# Shaping an antibody against ribosomal protein bL27

The starting design is an antibody Fv that sits on bL27, a protein of the bacterial large ribosomal subunit, mainly through its heavy chain. Structures and binding effects here are all computed, not measured in a laboratory.

Target sequence: MLLQLQIQLFASKKGAGSTRNGRDSHSKRLGAKLSDGQFAKAGAIIYRQRGTKIHPGFNVGRGGDDTLFAKMSGIIKFEKKHGRKKVSVYLQ

Starting design: VH: QVQLVQSGAEVKKPGASVKVSCKASGYTFTNSFMHWVRQAPGQGLEWMGTIFPDDGGTNYAQKFQGRVSMTRDTSTSTVYMELSSLRYEDTAVYYCAREELIRSKRGIRFILKGLDYWGQGTLVTVSS VL: QSVLTQPASVSGSPGQSITISCTGTSSDVGYLDSVSWYQQHPGKAPKLMIYEVSKRPSGVSSRFSGSKSGNTASLTISGLQAEDEADYYCFSQGSNGSSVFGGGTKLTVL

The predicted pose of the binder on its target:
């Protein structure tokens, strides 16, 4: 199953209301909110996280809670460089 | 309680550079954009560019591309705007202005709340 | 470079309503709901009056309202008062993250 599609439908990566491993409710809302190759409008939230599991790349900003957002509109690209994951937004 | 305090007035000759500072207090410096806006005497407001202090990323108005540099120091909560190759028409009051980010009610995007706090302005005069 | 189009001046009598237009393109005013409006009295820094097209920050009178249709945003001031006499600027973010002010409108209260 495409976990990222379920995360977008429920605003979390797991089923509604469940915390199967006993974690707090914040873990249900983390993860990708938009997919690789998707178009993002400026301001759109791309990835929610605690800490920098995914780093902001080109045209991506980090909010105060480490949420990644598009600084400008473009195509989302998840990348891995030198062992670090990042997400960028490229103009069409 | 939000406060933006800018450096003092400058007088410069054509061809020189000027660097204006803007010290922020009363909010989390890395959670907002900082814009620079200038206003020549008797003229309107002109957007020069913006910096996102968390990562230092910038976006400049095309008119200033190549002449403007915006930087920040997160340890002192200060942004800087440097304008090089000064001309007589660069005589203006230069403002820094904060733009707060807030999460939308549904949490799917950040909203830009406009330039809600402004520095006092810095007069830069270019004369020979 | 680009400047959002505003009328150079508008006027009204105390108690009347006036509207200031701000016309851009589908790449700025028509692109996002990021239009904001600023009031500037002589010698002062601008003051935010409206953000996100129609929202008022705390402390701004409900006499000020904003709207947008297509590529044109509007600021409406009802119940005009002498203190409303000022310059007004619209401001919008475009699709590439660049921003632009309007040319400004001088409001005269007769």
């Amino acid at each position: 199953m495409l976990l990222q599609l379920q995360i977008q439908l429920f605003a979390s990566k797991k089923g509604a209301g469940s915390t199967r491993n006993g974690r707090d409710s914040h873990s249900k809302r983390l993860g990708a909110k938009l997919s690789d190759g998707q178009f993002a409008k400026a301001g759109a939230i791309i990835y929610r996280q605690r800490g920098t599991k995914i780093h902001p790349g080109f045209n991506v900003g980090r909010g105060g809670d480490d949420t990644l957002f598009a600084k400008m509109s473009g195509i989302i690209k998840f990348e891995k460089k030198h062992g670090r994951k990042k997400v960028s937004v490229y103009l069409q | 309680q939000v406060q933006l305090v800018q450096s003092g007035a400058e007088v410069k000759k054509p061809g020189a550079s000027v660097k204006v500072s803007c010290k922020a207090s009363g909010y989390t410096f890395t959670n907002s954009f900082m814009h620079w806006v200038r206003q020549a005497p008797g003229q309107g407001l002109e957007w020069m560019g913006t910096i996102f202090p968390d990562d230092g990323g910038t976006n400049y108005a095309q008119k200033f591309q190549g002449r403007v540099s915006m930087t920040r120091d997160t340890s002192t909560s200060t942004v800087y705007m440097e304008l090089s190759s000064l001309r007589y028409e660069d005589t203006a009051v230069y403002y820094c202005a904060r733009e707060e980010l807030i999460r939308s009610k549904r949490g799917i995007r950040f909203i830009l709340k406009g330039l809600d706090y402004w520095g006092q302005g810095t007069l830069v005069t270019v004369s020979s | 470079q680009s400047v959002l189009t505003q009328p150079a001046s508008v006027s009204g009598s105390p108690g009347q309503s006036i509207t200031i237009s701000c016309t851009g393109t589908s790449s700025d005013v028509g692109y996002l709901d990021s239009v904001s409006w600023y009031q500037q009295h002589p010698g002062k820094a601008p003051k935010l009056m409206i953000y996100e097209v129609s929202k008022r920050p705390s402390g701004v009178s409900s006499r000020f309202s904003g709207s947008k249709s297509g590529n044109t945003a509007s600021l409406t001031i009802s119940g005009l008062q002498a203190e409303d006499e000022a310059d007004y600027y619209c401001f919008s973010q475009g699709s590439n993250g660049s921003s632009v002010f309007g040319g400004g409108t001088k409001l005269t209260v007769l």

Numbering runs sequentially along each chain. Antibody residues are labelled heavy or light, and unlabelled residues belong to the target.

Heavy Phe33, heavy Phe52, heavy Leu101 and heavy Phe110 gather around the target's Phe69. In CDR-H2, heavy Asp54 and heavy Asp55 form salt bridges with Arg62 and Lys71. CDR-H3 makes backbone hydrogen bonds to Gly43 and Ile45, while light Tyr31 hydrogen-bonds to Ser73.

Each variant is built on and compared with the template, the best design so far.

## Isoleucine in place of heavy Gly107

Heavy Gly107, in CDR-H3, only grazes Ile45. With isoleucine here, the binder likely ranks below the template. No reliable pose emerges, but the loop may need glycine's flexibility, which a β-branched residue restricts.

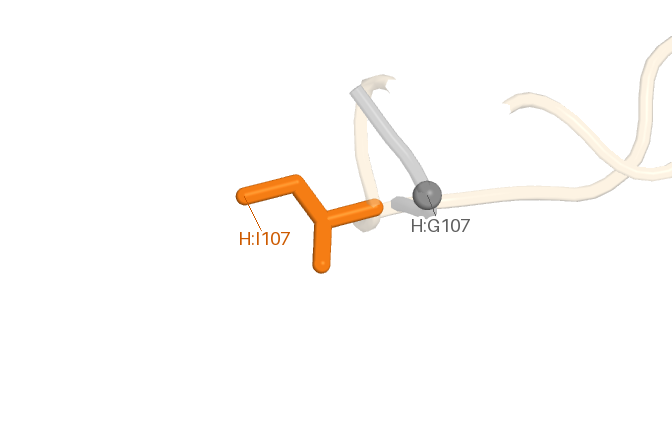
Isoleucine in place of heavy Gly107, with no target residue near enough to draw; close-ups show old side chains in gray, new ones in orange and target residues in blue. Here and below, any dashes link polar atoms that lie close in one sampled model; some don't hold up in repeat predictions, and the text doesn't count them.

## Aspartate in place of heavy Asn31, asparagine in place of heavy Asp55, histidine in place of light Leu32

Heavy Asn31 brushes Gly63 and Gly64, heavy Asp55 pairs with Lys71, and light Leu32 skims Lys41 and Ala42. After these mutations, the binder is predicted to hold the target far more loosely than the template does.

Its placement is uncertain. Asparagine keeps aspartate's shape without its charge, so the missing salt bridge is a plausible cause, though the other mutations may contribute.

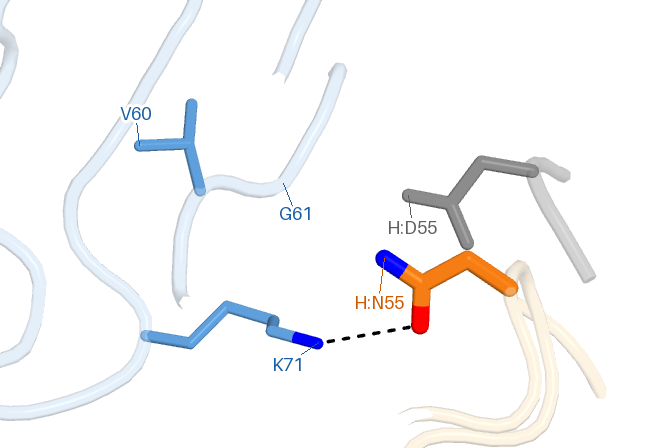
Asparagine in place of heavy Asp55, with target Val60, Gly61 and Lys71.

## Valine in place of heavy Leu101, isoleucine in place of heavy Phe110, arginine in place of light Gly97

Heavy Leu101 rests on Phe69. Heavy Phe110 lies against Ile45, Thr67 and Phe69, with a backbone hydrogen bond to Gly43. Light Gly97 just reaches Met72. For this variant, predicted association is disfavored relative to the template.

The model settles on no clear pose. Smaller side chains could leave the hydrophobic patch underfilled, but their effect cannot be separated from the arginine's.

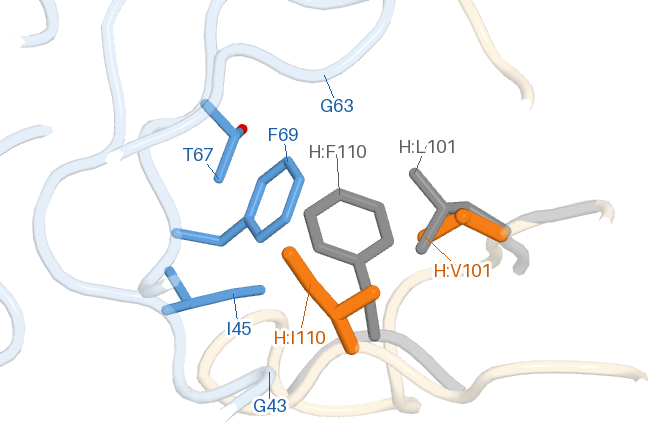
Valine in place of heavy Leu101 and isoleucine in place of heavy Phe110, overlaid on the template's pose with target Gly43, Ile45, Thr67 and Phe69.

## Serine in place of heavy Asp55, arginine in place of light Ser95, leucine in place of light Gly97

Heavy Asp55 bridges to Lys71, while light Ser95 and light Gly97, both in CDR-L3, lightly touch Ser73 and Met72 respectively. Against the template, this variant loses heavily on computed affinity.

Again there is no dependable pose. Losing the acid and crowding CDR-L3 are both possible explanations.

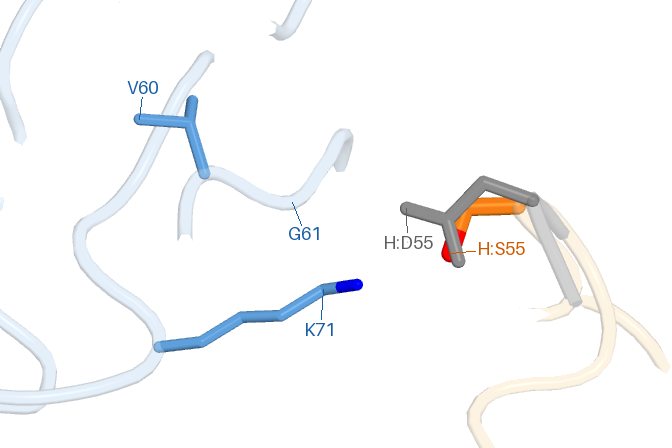
Serine in place of heavy Asp55, overlaid on the template's pose with target Val60, Gly61 and Lys71.

## Glutamate in place of heavy Gly57

Heavy Gly57, in CDR-H2, makes only glancing contact with Lys71. With glutamate here, the binder likely ranks above the template.

The new side chain forms a salt bridge with Lys71 and a hydrogen bond to the backbone of the target's Asn59. It seems long enough to fill unused space and give the lysine another acidic partner. This variant becomes the template.

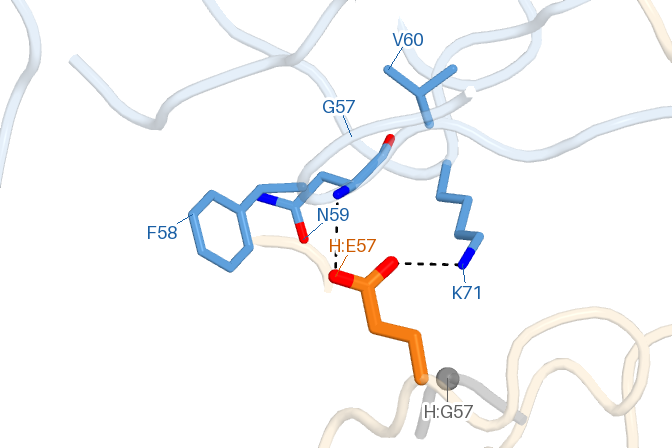
Glutamate in place of heavy Gly57, with target Phe58, Asn59, Val60 and Lys71.

## Lysine in place of heavy Arg109

Heavy Arg109 skirts Gly43, Ala44 and Ile45. After the mutation to lysine, the binder is expected to hold the target more loosely than the template does.

The pose is unresolved, and those faint contacts do not explain the loss. Since the charge is kept, arginine's shape or hydrogen bonding may help organize CDR-H3.

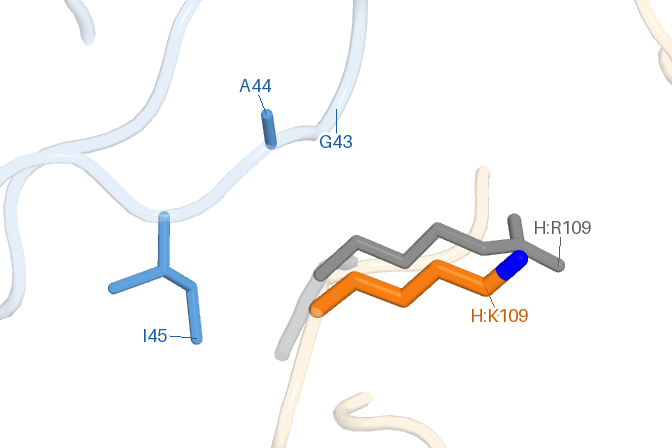
Lysine in place of heavy Arg109, with target Gly43, Ala44 and Ile45.

## Serine in place of light Gly97

Light Gly97 sits at the edge of Met72. For the binder carrying serine here, modelled association is disfavored relative to the template.

No trustworthy pose results. Arginine and leucine here came with other mutations, but serine stands alone, suggesting that even a small side chain disturbs the loop's shape or fit.

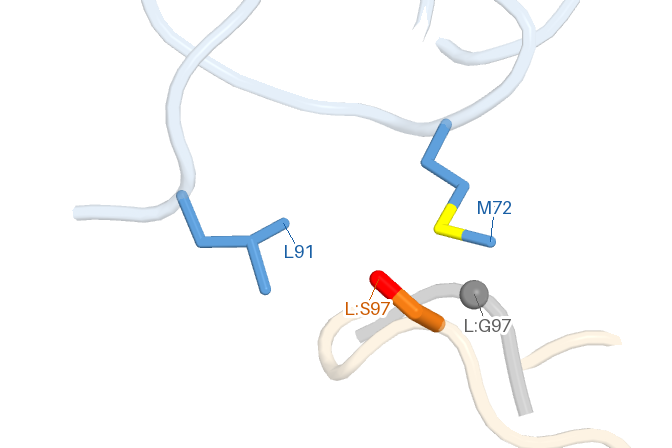
Serine in place of light Gly97, with target Met72 and Leu91.

## Arginine in place of heavy Phe110

Heavy Phe110 covers Ile45, Thr67 and Phe69 and bonds to Gly43 through its backbone. Against the template, the arginine variant loses by a wide margin on predicted affinity.

It cannot be placed with confidence. A charged group probably suits this largely nonpolar patch poorly, and the earlier isoleucine variant is also consistent with a preference for the aromatic ring.

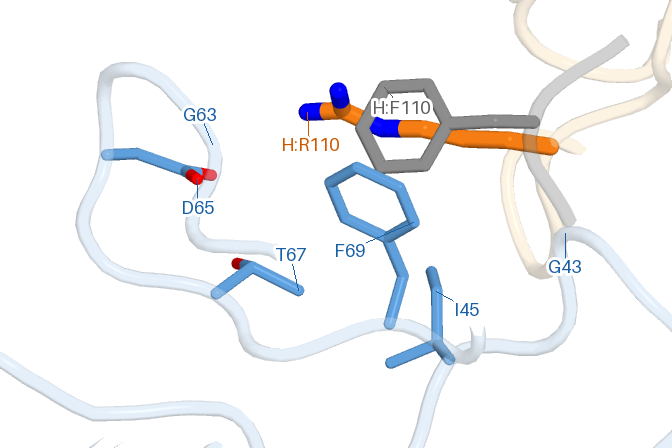
Arginine in place of heavy Phe110, with target Gly43, Ile45, Thr67 and Phe69.

## Tyrosine in place of heavy Phe52

Heavy Phe52 nestles against Gly61, Phe69 and Lys71. With tyrosine here, the binder likely ranks above the template.

The ring keeps that packing and gains a hydrogen bond to the backbone of Arg62. The added hydroxyl probably explains the gain, reaching a polar partner without sacrificing aromatic contact. Heavy Tyr52 joins the template.

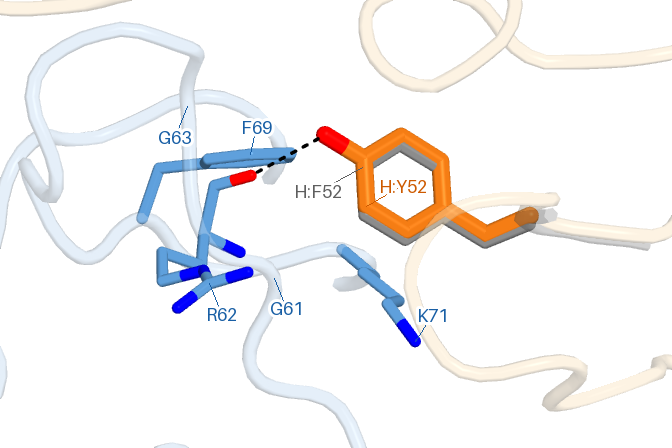
Tyrosine in place of heavy Phe52, with target Gly61, Arg62, Phe69 and Lys71.

## Serine in place of heavy Asn31, aspartate in place of heavy Ile108, methionine in place of heavy Leu112

In the current template, heavy Asn31 hydrogen-bonds to the backbone of Gly64. Heavy Ile108 pairs backbone to backbone with Ile45, and heavy Leu112 has no lasting target contact. After these mutations, the binder is predicted to hold the target more tightly than the template does.

Heavy Ser31 merely brushes Gly64, heavy Asp108 keeps the backbone bond, and heavy Met112 now packs against Ala42 and Lys71. Methionine's flexible reach may help, but this variant cannot assign the credit. All three mutations carry forward.

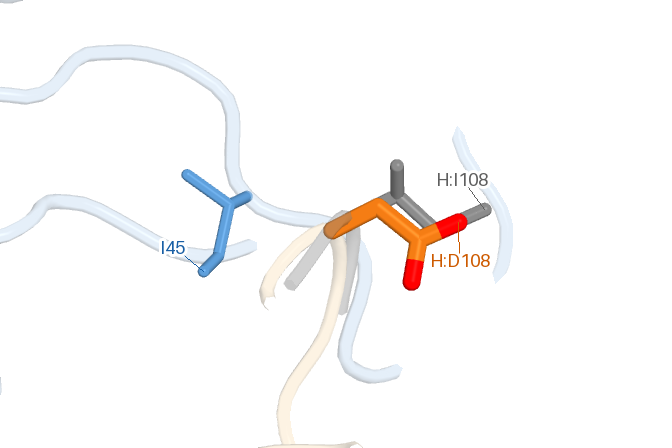
Aspartate in place of heavy Ile108, with target Ile45.

## Arginine in place of light Gly30

Light Gly30, in CDR-L1, makes no persistent contact with the target. For the binder carrying arginine here, computed association is disfavored relative to the template.

The arginine lies against Phe39, which does not explain the loss. Giving up glycine's backbone freedom may cost more than this contact returns.

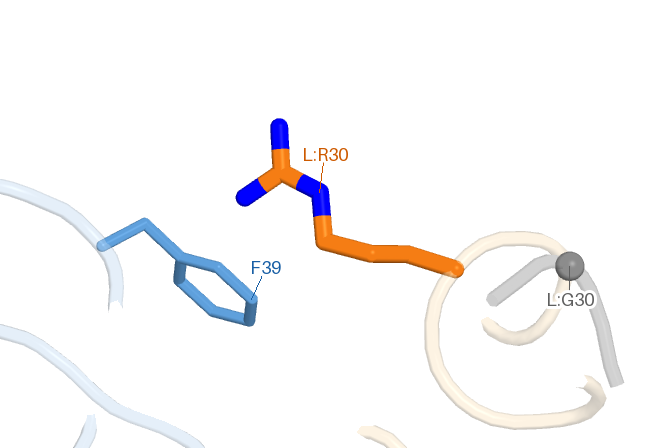
Arginine in place of light Gly30, with the template overlaid on the variant's pose beside target Phe39.

## Tyrosine in place of light Ser34

Light Ser34 also lacks a steady target partner. Against the template, the tyrosine variant roughly ties on predicted affinity.

The tyrosine packs against Ala42 and hydrogen-bonds to its backbone. Perhaps these contacts only repay the cost of displacing water. The template keeps its serine.

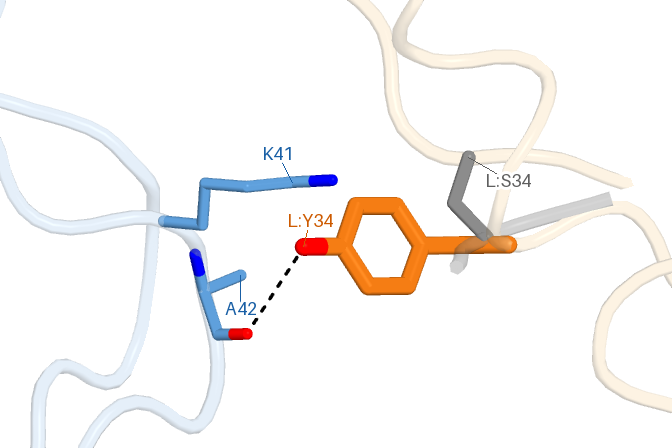
Tyrosine in place of light Ser34, with target Lys41 and Ala42.

## Glutamine in place of heavy Asp55, threonine in place of light Ser95, arginine in place of light Asn96

Heavy Asp55 pairs with Lys71. Light Ser95 grazes Ser73 and Leu91, and light Asn96 just meets Leu91. With these mutations, the binder likely ranks far below the template.

The pose shifts. Heavy Gln55 rests on Arg62, with no bridge to Lys71. Light Thr95 packs against Met72 and Leu91 and makes a backbone hydrogen bond with the target's Asn59, while light Arg96 brushes Phe58 and Asn59.

Elsewhere, heavy Tyr52 trades its Gly61 packing and Arg62 bond for Gly63 and Gly64, heavy Phe33 leaves Lys71, and heavy Asp54 approaches the like-charged Asp66. Every variant lacking heavy Asp55 fares much worse, suggesting that it anchors the pose, though it is never mutated alone.

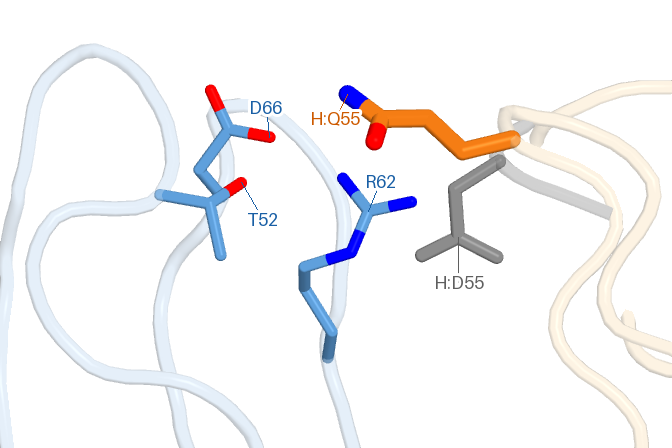
Glutamine in place of heavy Asp55, with the template overlaid on the variant's pose beside target Thr52, Arg62 and Asp66.

## Asparagine in place of heavy Ser31

Heavy Ser31 lightly touches Gly64. After a return to asparagine, the binder is expected to hold the target about as tightly as the template does.

The asparagine only skims Gly63 and Gly64. Serine stays, but the tie suggests that the earlier gain came from heavy Asp108, heavy Met112 or both.

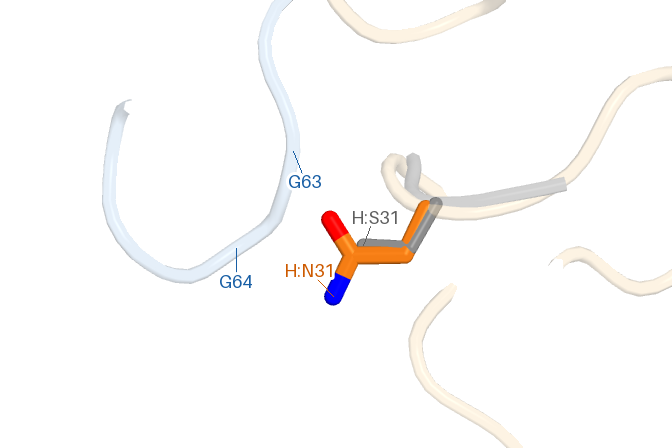
Asparagine in place of heavy Ser31, with target Gly63 and Gly64.

## Leucine in place of heavy Arg103

Heavy Arg103 forms a salt bridge with Asp65 and a hydrogen bond to Thr67, but lies near the positive Arg48. For the binder carrying leucine here, predicted association is on par with the template.

Leucine makes only faint contact with Ile45 and Arg48. Relief from repulsion may offset the lost polar bonds. The template is unchanged.

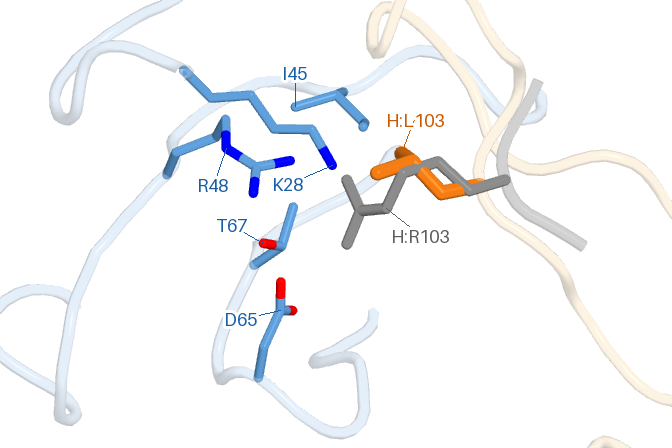
Leucine in place of heavy Arg103, with target Ile45, Arg48, Asp65 and Thr67.

## The resulting design

The best design overall carries heavy Ser31, heavy Tyr52, heavy Glu57, heavy Asp108 and heavy Met112, with the original light chain. It is predicted to bind far better than the start, through a confidently modelled interface.

Final design: VH: QVQLVQSGAEVKKPGASVKVSCKASGYTFTSSFMHWVRQAPGQGLEWMGTIYPDDGETNYAQKFQGRVSMTRDTSTSTVYMELSSLRYEDTAVYYCAREELIRSKRGDRFIMKGLDYWGQGTLVTVSS VL: QSVLTQPASVSGSPGQSITISCTGTSSDVGYLDSVSWYQQHPGKAPKLMIYEVSKRPSGVSSRFSGSKSGNTASLTISGLQAEDEADYYCFSQGSNGSSVFGGGTKLTVL

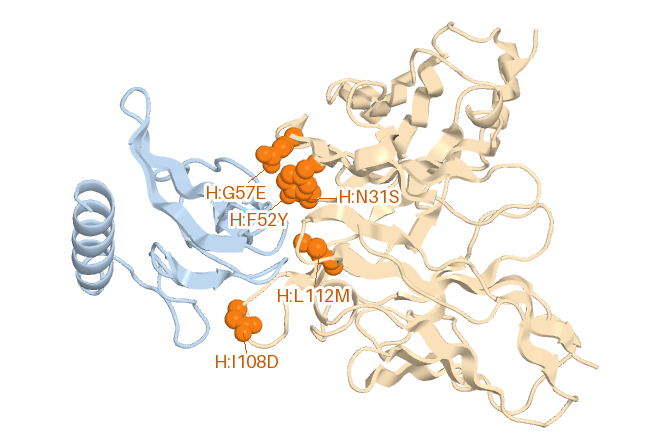
The whole final complex, with the target in pale blue, the binder in pale orange and side chains that differ from the start as orange spheres.

## What bL27 wants from a binder

The predictions favor a hydrophobic cluster around Phe69: aromatic rings at heavy positions 33, 52 and 110, alongside heavy Leu101. At heavy 52, tyrosine is preferred, as it also reaches the Arg62 backbone. Acids line this cluster, with heavy Asp54 facing Arg62, and heavy Asp55 and heavy Glu57 sharing Lys71. CDR-H3 adds backbone bonds to Gly43 and Ile45, and heavy Asp108 and heavy Met112 are favored as a pair.

Heavy 31, heavy 103 and light 34 appear tolerant of the alternatives tested singly. The predictions argue against putting a charge at heavy 110, exchanging heavy Arg109 for lysine, or replacing the glycines at heavy 107, light 30 and light 97. Less directly, they also warn against removing the negative charge at heavy 55.